# Mutating an antibody Fv against an anti-sigma factor antagonist

This site on an anti-sigma factor antagonist from Deferribacterales posed a problem of mixed chemistry. Its largely helical surface placed leucine and isoleucine, which favor burial, among charged side chains, which are costly to remove from water.

Target: MAFNSENTEFGGKLFETLYPINELDSYNGEELKKYTVEVVSGIDAVIINFTKVSYLNSSGLRELIQILKLMKENNKSFFLTSVNKEIMKIFVSTNLNRLFSIHESNEDAMKSFA

Starting Fv: VH: QVQLQESGAEVMKPGASVKISCKATGYTFTDHYMEWMKQRPGGGLEYIGEIYLEEDQIYYNEKFKGKATFTADTSSNTAYMQLSSLTSEDSAVYYCARLEQGVSYWGQGTTLTVSS VL: DIELTQSPATLSVTPGDSVSLSCRASQSVLGVLHWYQQKSHEPPRLLIKYDSILESGIPSRFSGSGSGTDFTLSINSVETEDFGMYFCGQVGFLPPTFGGGTKLEIK

Computed backbone of the complex, before any changes:
Amino acid sequence: MAFNSENTEFGGKLFETLYPINELDSYNGEELKKYTVEVVSGIDAVIINFTKVSYLNSSGLRELIQILKLMKENNKSFFLTSVNKEIMKIFVSTNLNRLFSIHESNEDAMKSFA
Amino acid sequence: QVQLQESGAEVMKPGASVKISCKATGYTFTDHYMEWMKQRPGGGLEYIGEIYLEEDQIYYNEKFKGKATFTADTSSNTAYMQLSSLTSEDSAVYYCARLEQGVSYWGQGTTLTVSS
Amino acid sequence: DIELTQSPATLSVTPGDSVSLSCRASQSVLGVLHWYQQKSHEPPRLLIKYDSILESGIPSRFSGSGSGTDFTLSINSVETEDFGMYFCGQVGFLPPTFGGGTKLEIK
């Protein structure tokens, strides 16, 4: 059990929000992906909320890209929220912040979708 | 529909400057990167740089620093690229594009010919 | 900069043949590699995004595969409209870079 999740309706769209904890790496990244596969057909978007994420490594980045590809393949939206300064430095330094839709909060992400 | 409309072909003399425009329609201009590309005859694509107005971000590829300058006019949703001190090596087709996050929107291309 | 090396430079085929085009990156692009088609006097057209995802409106005879540094664009049963230039590109790392292209021409 690597994360909590919640389902939210906003503006007539269904969002599934995932809350990974501590390190985002190959193990919990794979669990996030497996869960996303299970829910993708029943929702309009997935949000990964980074509030409880303190570290991100290259394997975790790889898994986030795999989830992005899954969402793109299914024509669904994918958002990252509440990314702290240290994790944001990783995204910016690799220029991968351009690949993801990153917002300060879940509400901001849901508003941008509409 | 997203559309990028570039200015027309240019014939310039060495040493001159030229300003190429790219008018964007069909999306919120300030929310996305505008990217610029160079393609020589028979050659591949070279990335010149990008501008993102919401956060005042401009990136120039090192190869084009001092050659290219980006500006934009948010009231007309138009991006500009100025090329200075033109030489024959600047003869190419120039594209504006929006390629971030897996999209692919391109202008029609602006042919620049630099000849004496 | 991440170099993308395409091979072959030219591929001469008869309509109906199946072909594979290669793109090799100098370092990992984390699966963020796109394939483009370009016909004379036109801008590039996206075919495959994120190494394997077919772009909307592109015929299913096109497919992409690969990982890490080695990527392949496959065209099953080439049609006459497929002749032209093909580029791979990575737009995830600064600066974005593109391969030199493969020209697909009629034999």

Binder residues are labelled HC (heavy chain) or LC (light chain), and numbering is sequential along each chain. All structures and outcomes came from computational prediction, so real binding may differ. Each trial was compared with the reference, the best design up to that point.

## Trial 1: HC L99F / LC F93E

Following HC L99F / LC F93E, the target was predicted to be bound worse than by the reference. HC Leu99 had made no stable contact, and LC Phe93 had only grazed target Thr94 and Asn95. The variant could not be placed reliably, and these sparse contacts did not explain why.

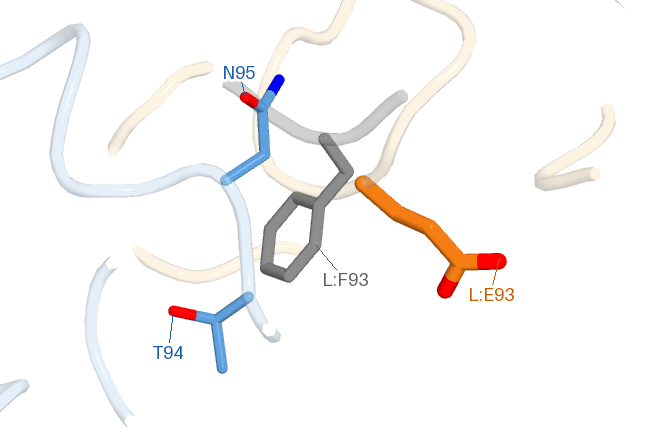
LC F93E overlaid on the earlier pose near target Thr94 and Asn95, with the old side chain gray, the new one orange and target residues blue. Throughout, dashed lines are the polar contacts of just the one model drawn; some don't hold up in repeat predictions, and the text doesn't count them.

## Trial 2: HC E100Y / LC L30G

HC E100Y / LC L30G seemed to diminish predicted affinity. HC Glu100 had brushed target Arg98, while LC Leu30 had rested against target Ile65. No dependable pose remained, perhaps because a complementary charge and a hydrophobic contact disappeared together.

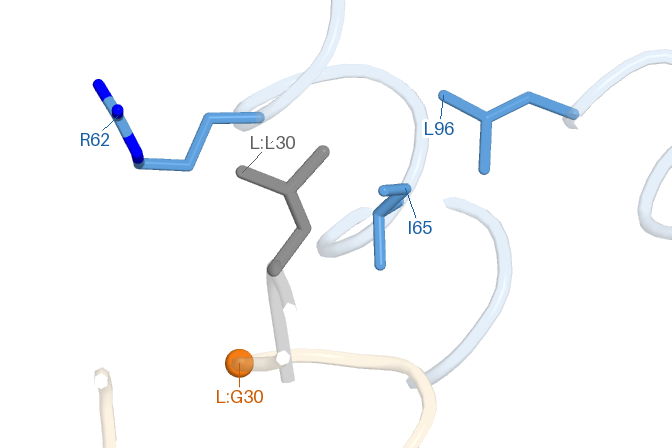
LC L30G on the earlier pose, with target Arg62, Ile65 and Leu96.

## Trial 3: LC L30G/L94A

As a result of LC L30G/L94A, predicted affinity declined. The two leucines had lain against target Ile65 and Asn95, respectively. Shortening both probably reduced the buried surface, and the pose became uncertain.

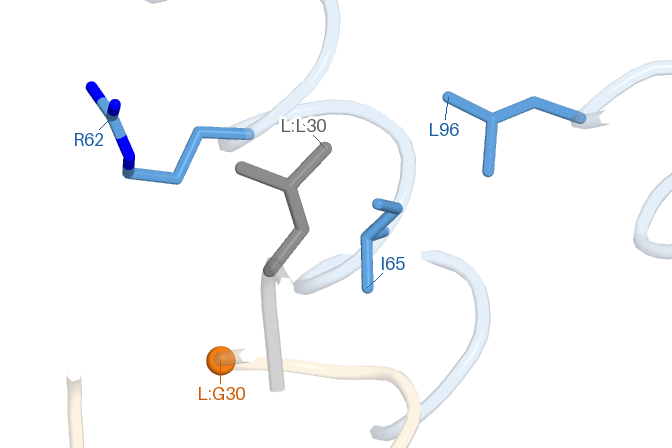
LC L30G overlaid on the earlier pose beside target Arg62, Ile65 and Leu96.

## Trial 4: HC Q101E

For the HC Q101E variant, the computed strength of binding shrank. HC Gln101 had contacted target Leu99 and hydrogen-bonded to the backbone of target Phe100, while its own backbone bonded to target Lys72. Glutamate has a similar shape but cannot donate a side-chain hydrogen bond and is harder to desolvate, which may explain why no reliable pose emerged.

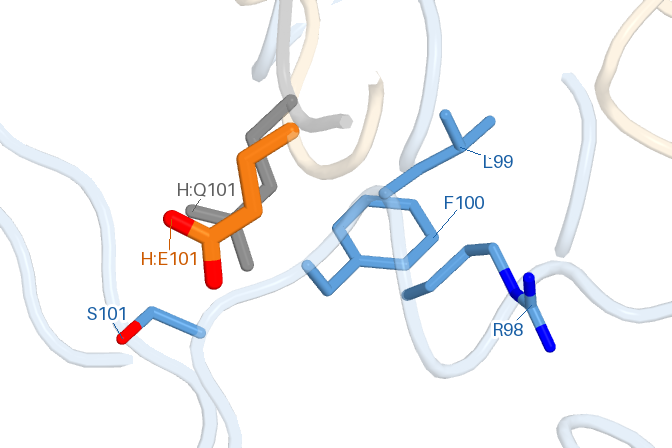
HC Q101E with target Arg98, Leu99, Phe100 and Ser101.

## Trial 5: HC Y33E / LC D51Q

With HC Y33E / LC D51Q, modelled affinity fell. The mutations removed an aromatic ring lying against target Arg98 and a salt bridge from LC Asp51 to target Lys69. Either loss could have left the pose unresolved.

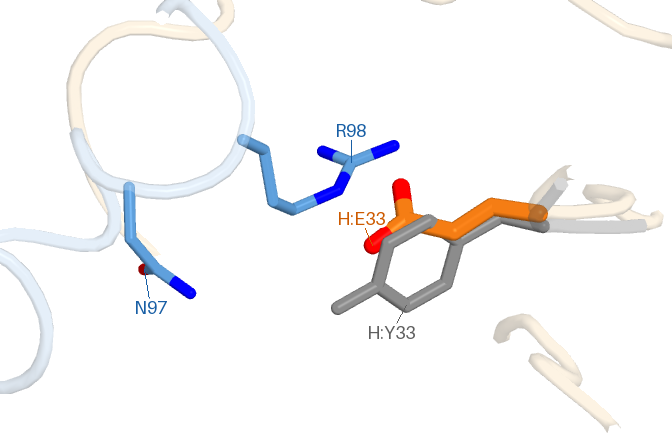
HC Y33E on the earlier pose, with target Asn97 and Arg98.

## Trial 6: LC L94G/P95E

The LC L94G/P95E variant was predicted to be a stronger binder and became the reference. LC Gly94 only skimmed target Asn95, where leucine had packed, and neither residue at LC position 95 made a lasting contact. HC Gln101 gained contact with target Ser101, while LC Tyr50 lost its backbone hydrogen bond to target Lys69. Adding glycine and removing proline may have let the loop settle differently.

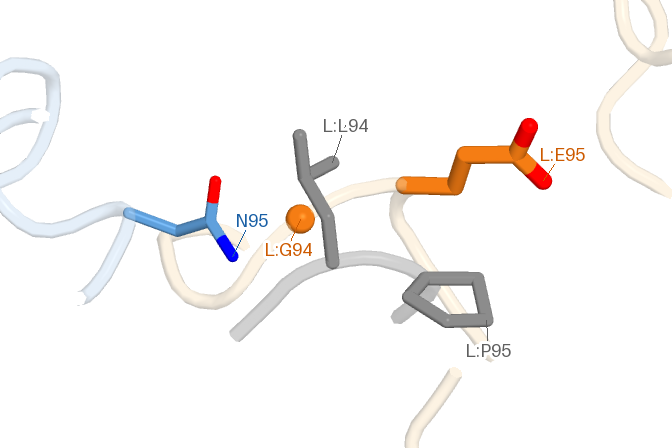
LC L94G/P95E with target Asn95.

## Trial 7: LC G92R/G94E

Following LC G92R/G94E, the target was expected to be bound less well. Both glycines had lightly touched target Asn95, and LC Gly92 also target Leu96. The variant had no well-defined placement, possibly because large charged side chains crowded this loop.

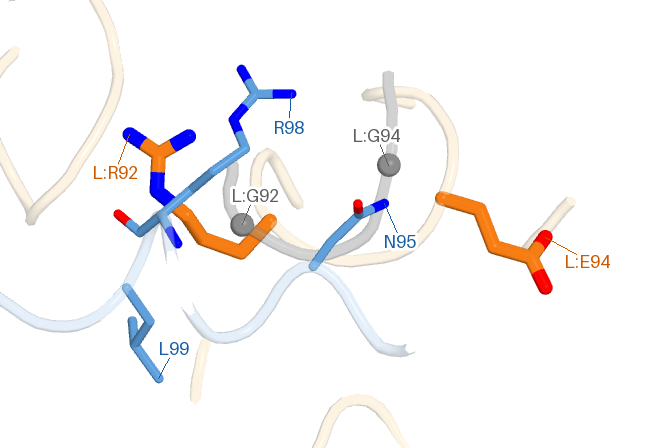
LC G92R/G94E with target Asn95, Arg98 and Leu99.

## Trial 8: HC E100V / LC I53T

HC E100V / LC I53T seemed to diminish predicted affinity greatly. In this reference, HC Glu100 had formed a salt bridge with target Arg98, and LC Ile53 had lain against target Lys69, Lys72 and Glu73. Valine could not keep the ion pair and threonine offered less nonpolar surface, so either might have unsettled the pose.

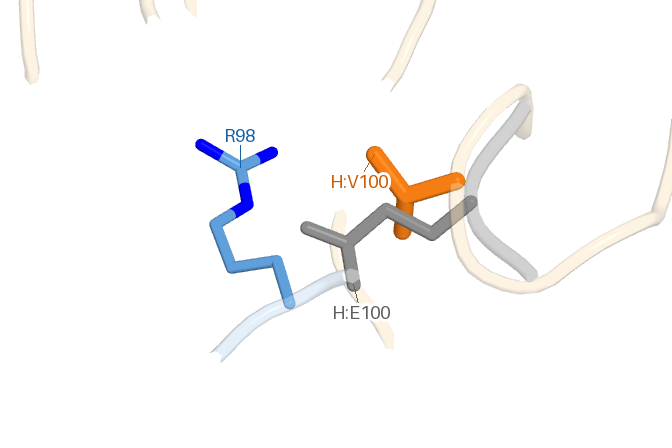
HC E100V on the earlier pose, with target Arg98.

## Trial 9: HC Q101E / LC I53T

As a result of HC Q101E / LC I53T, much predicted affinity was lost. The pair replaced both the glutamine bonded to the backbone of target Phe100 and the isoleucine beside the target's lysines. With no trustworthy pose, their shares could not be separated.

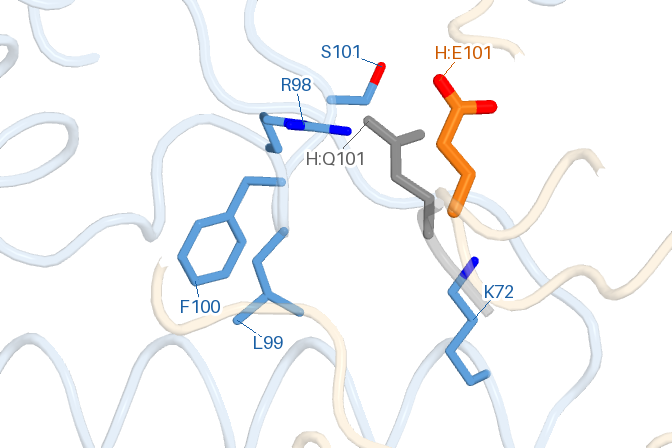
HC Q101E on the earlier pose, with target Lys72 and Arg98 through Ser101.

## Trial 10: LC L30I/G92T

For the LC L30I/G92T variant, modelled binding weakened. LC Thr92 reached target Leu99, but LC Ile30 lost the leucine's contact with target Ile65, suggesting that branching mattered as well as hydrophobicity. HC Glu35 also lost its salt bridge to target Arg98, and HC Gln101 its contact with target Ser101.

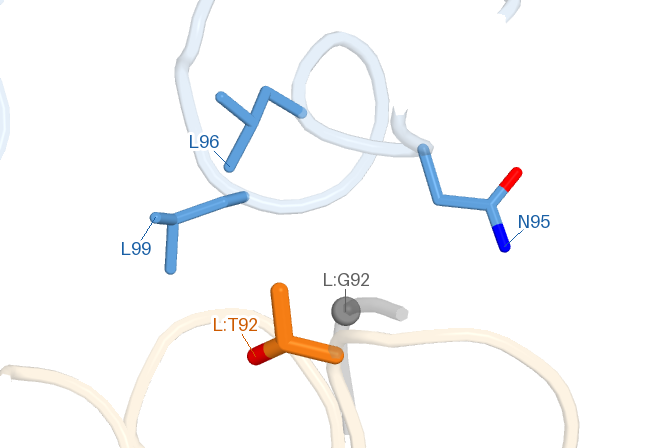
LC G92T with target Asn95, Leu96 and Leu99.

## Trial 11: LC I53T

With LC I53T alone, predicted affinity fell sharply. Isoleucine had packed against target Lys69, Lys72 and Glu73, whereas threonine gave no credible pose. Lysine and glutamate carry their charges on hydrocarbon stems, which probably formed a nonpolar patch ill suited to a shorter, hydroxyl-bearing side chain.

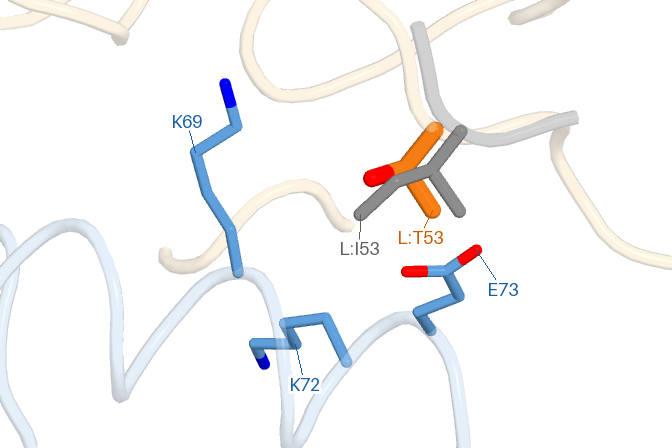
LC I53T on the earlier pose, with target Lys69, Lys72 and Glu73.

## Trial 12: HC L99F / LC F93E

The HC L99F / LC F93E variant was computed to be a stronger binder and became the reference. LC Phe93 had contacted target Leu96, whereas LC Glu93 met target Thr94; HC position 99 still made no stable contact. HC Tyr33 gained a hydrogen bond to target Asn97, and LC Leu30 reached target Arg62 and Leu96, although some contacts with target Lys69, Lys72 and Leu99 disappeared.

The same pair had fared worse in trial 1, so its effect evidently depended on the LC L94G/P95E background.

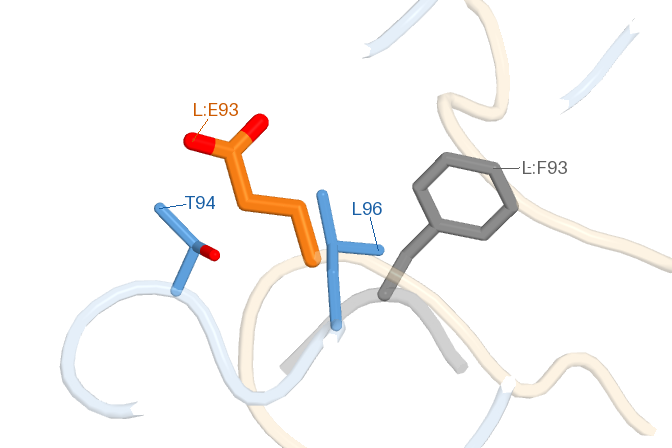
LC F93E with target Thr94 and Leu96, the old binder overlaid on the new pose.

## Trial 13: LC I53T

Following LC I53T, the target was predicted to be bound far worse than by the updated reference. LC Ile53 had still rested on target Lys72 and Glu73, and threonine again left the pose undetermined. The apparent need for nonpolar bulk thus survived the change of background.

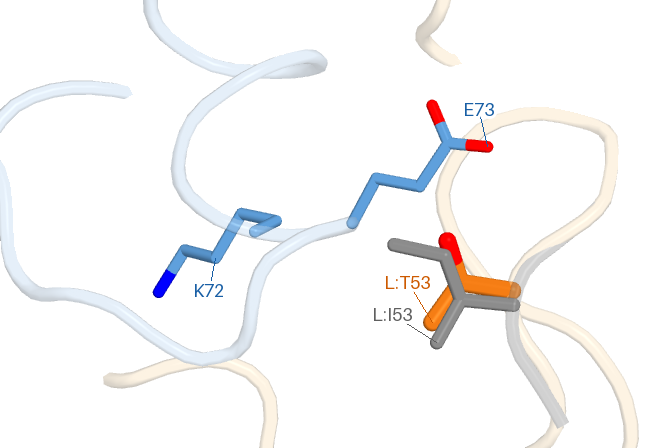
LC I53T on the earlier pose, with target Lys72 and Glu73.

## Trial 14: HC E54K

HC E54K seemed to enhance predicted affinity and was carried forward. Neither side chain touched the target consistently, so contacts did not explain the gain. A longer-range effect of the charge reversal was one possibility.

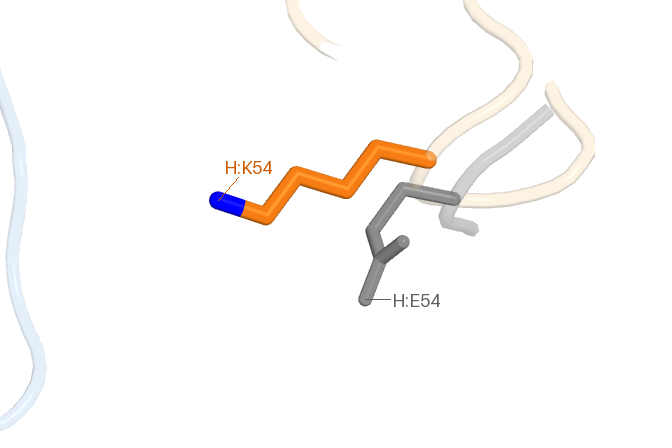
HC E54K, with no target residue near enough to draw.

## Trial 15: LC D51W/G92W

As a result of LC D51W/G92W, computed affinity dropped steeply. LC Asp51 had paired with target Lys69, and LC Gly92 had grazed target Thr94, Asn95, Leu96 and Leu99. The variant could not be placed with confidence, plausibly because one tryptophan erased a salt bridge and the other lacked room.

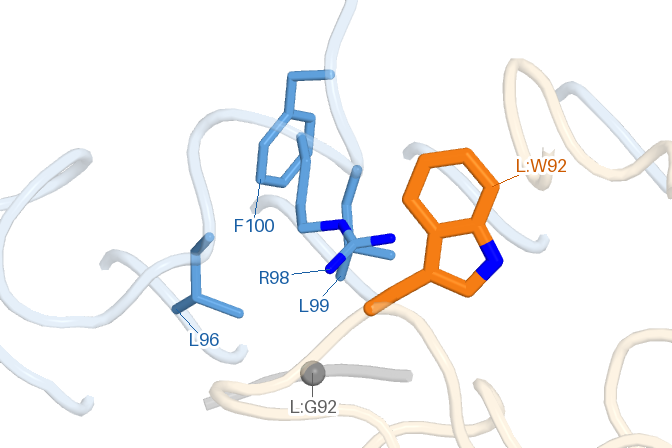
LC G92W on the earlier pose, with target Leu96, Arg98, Leu99 and Phe100.

## Trial 16: LC S52N/V91T

For the LC S52N/V91T variant, the expected strength of binding shrank. LC Ser52 had brushed target Glu73, and LC Val91 had sat against target Leu99. Both contacts vanished and the binder adopted a different pose. A hydroxyl in place of a methyl may have suited the target leucine poorly.

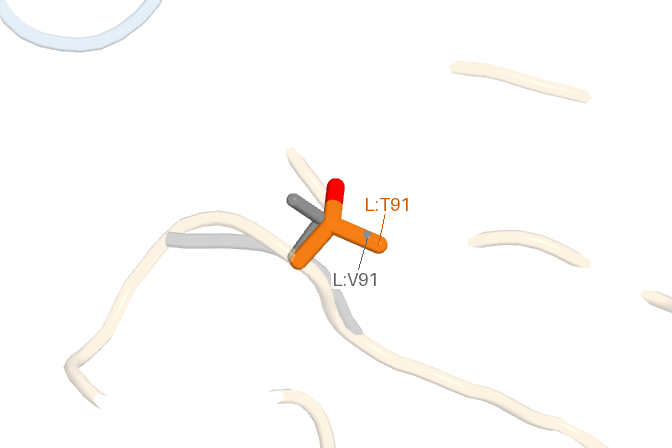
LC V91T, the old binder overlaid on the new pose, with no target residue near enough to draw.

## Trial 17: HC E35N / LC P96Q

With HC E35N / LC P96Q, predicted affinity rose, and the variant became the reference. Both original residues had only skimmed target Arg98; LC Gln96 still did, while HC Asn35 made no lasting contact.

The gain may have been indirect: HC Phe99 now lay against target Arg98, HC Gly102 bonded to that arginine backbone to backbone, and HC Gln101 hydrogen-bonded to target Lys72. In exchange, HC Gln101 released the backbone of target Phe100, and LC Tyr50 left target Leu68.

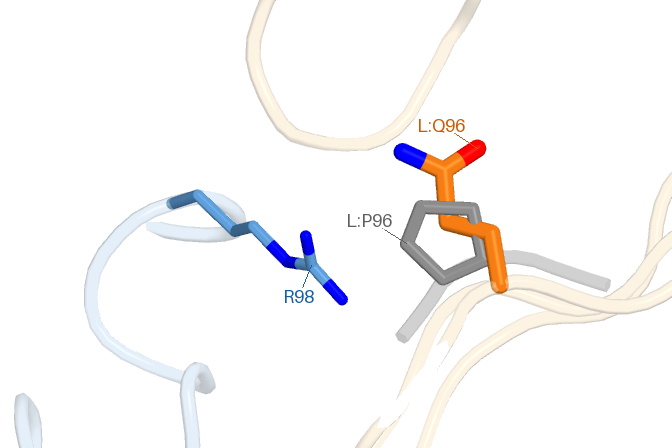
LC P96Q with target Arg98.

## Trial 18: HC D56G/Q101E

The HC D56G/Q101E variant was predicted to be a far weaker binder than the reference. HC position 56 made no stable contact before or after. HC Glu101 formed a salt bridge with target Lys72 but lacked the glutamine's contact with target Leu99, and HC Gly102 lost its backbone bond to target Arg98. The ion pair and some new LC packing apparently did not compensate.

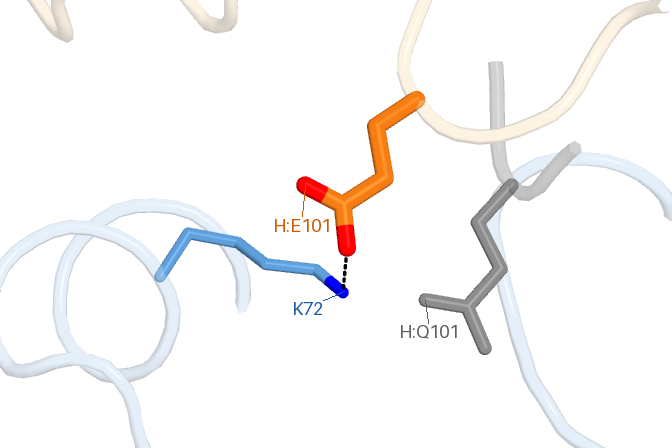
HC Q101E with target Lys72, the old binder overlaid on the new pose.

## The final design

The best design came from trial 17 and was predicted to bind far better than the start, with a confidently modelled interface. It carried HC E35N/E54K/L99F and LC F93E/L94G/P95E/P96Q.

Final Fv: VH: QVQLQESGAEVMKPGASVKISCKATGYTFTDHYMNWMKQRPGGGLEYIGEIYLKEDQIYYNEKFKGKATFTADTSSNTAYMQLSSLTSEDSAVYYCARFEQGVSYWGQGTTLTVSS VL: DIELTQSPATLSVTPGDSVSLSCRASQSVLGVLHWYQQKSHEPPRLLIKYDSILESGIPSRFSGSGSGTDFTLSINSVETEDFGMYFCGQVGEGEQTFGGGTKLEIK

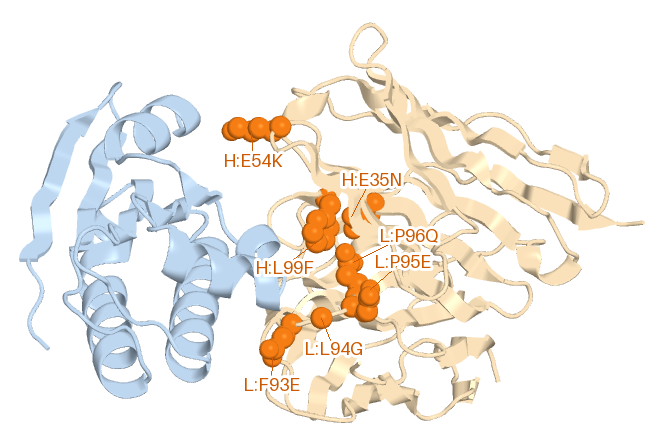
The final complex, with the target pale blue, the binder pale orange and side chains that differ from the start as orange spheres.

## What this target wanted from a binder

The predictions favored surrounding target Arg98 with aromatic rings at HC Tyr33 and HC Phe99, a carboxylate at HC Glu50, and backbone hydrogen bonds from HC Gly102 and LC Gly94. They also favored a neutral amide at HC Gln101, spanning target Lys72 and Leu99.

Along the target's lysine-bearing helix, the preferred design paired LC Asp51 with target Lys69 and laid LC Tyr50 and the nonpolar LC Ile53 against target Lys72. Aliphatic side chains covered the hydrophobic surface: LC Leu30 met target Leu61, Ile65 and Leu96, and LC Val91 met target Leu99.

The clearest mutations to avoid were LC I53T and HC Q101E, each unfavorable alone. Replacing LC Leu30 or LC Asp51, or enlarging LC Gly92, was also disfavored, although these changes were tested only in pairs.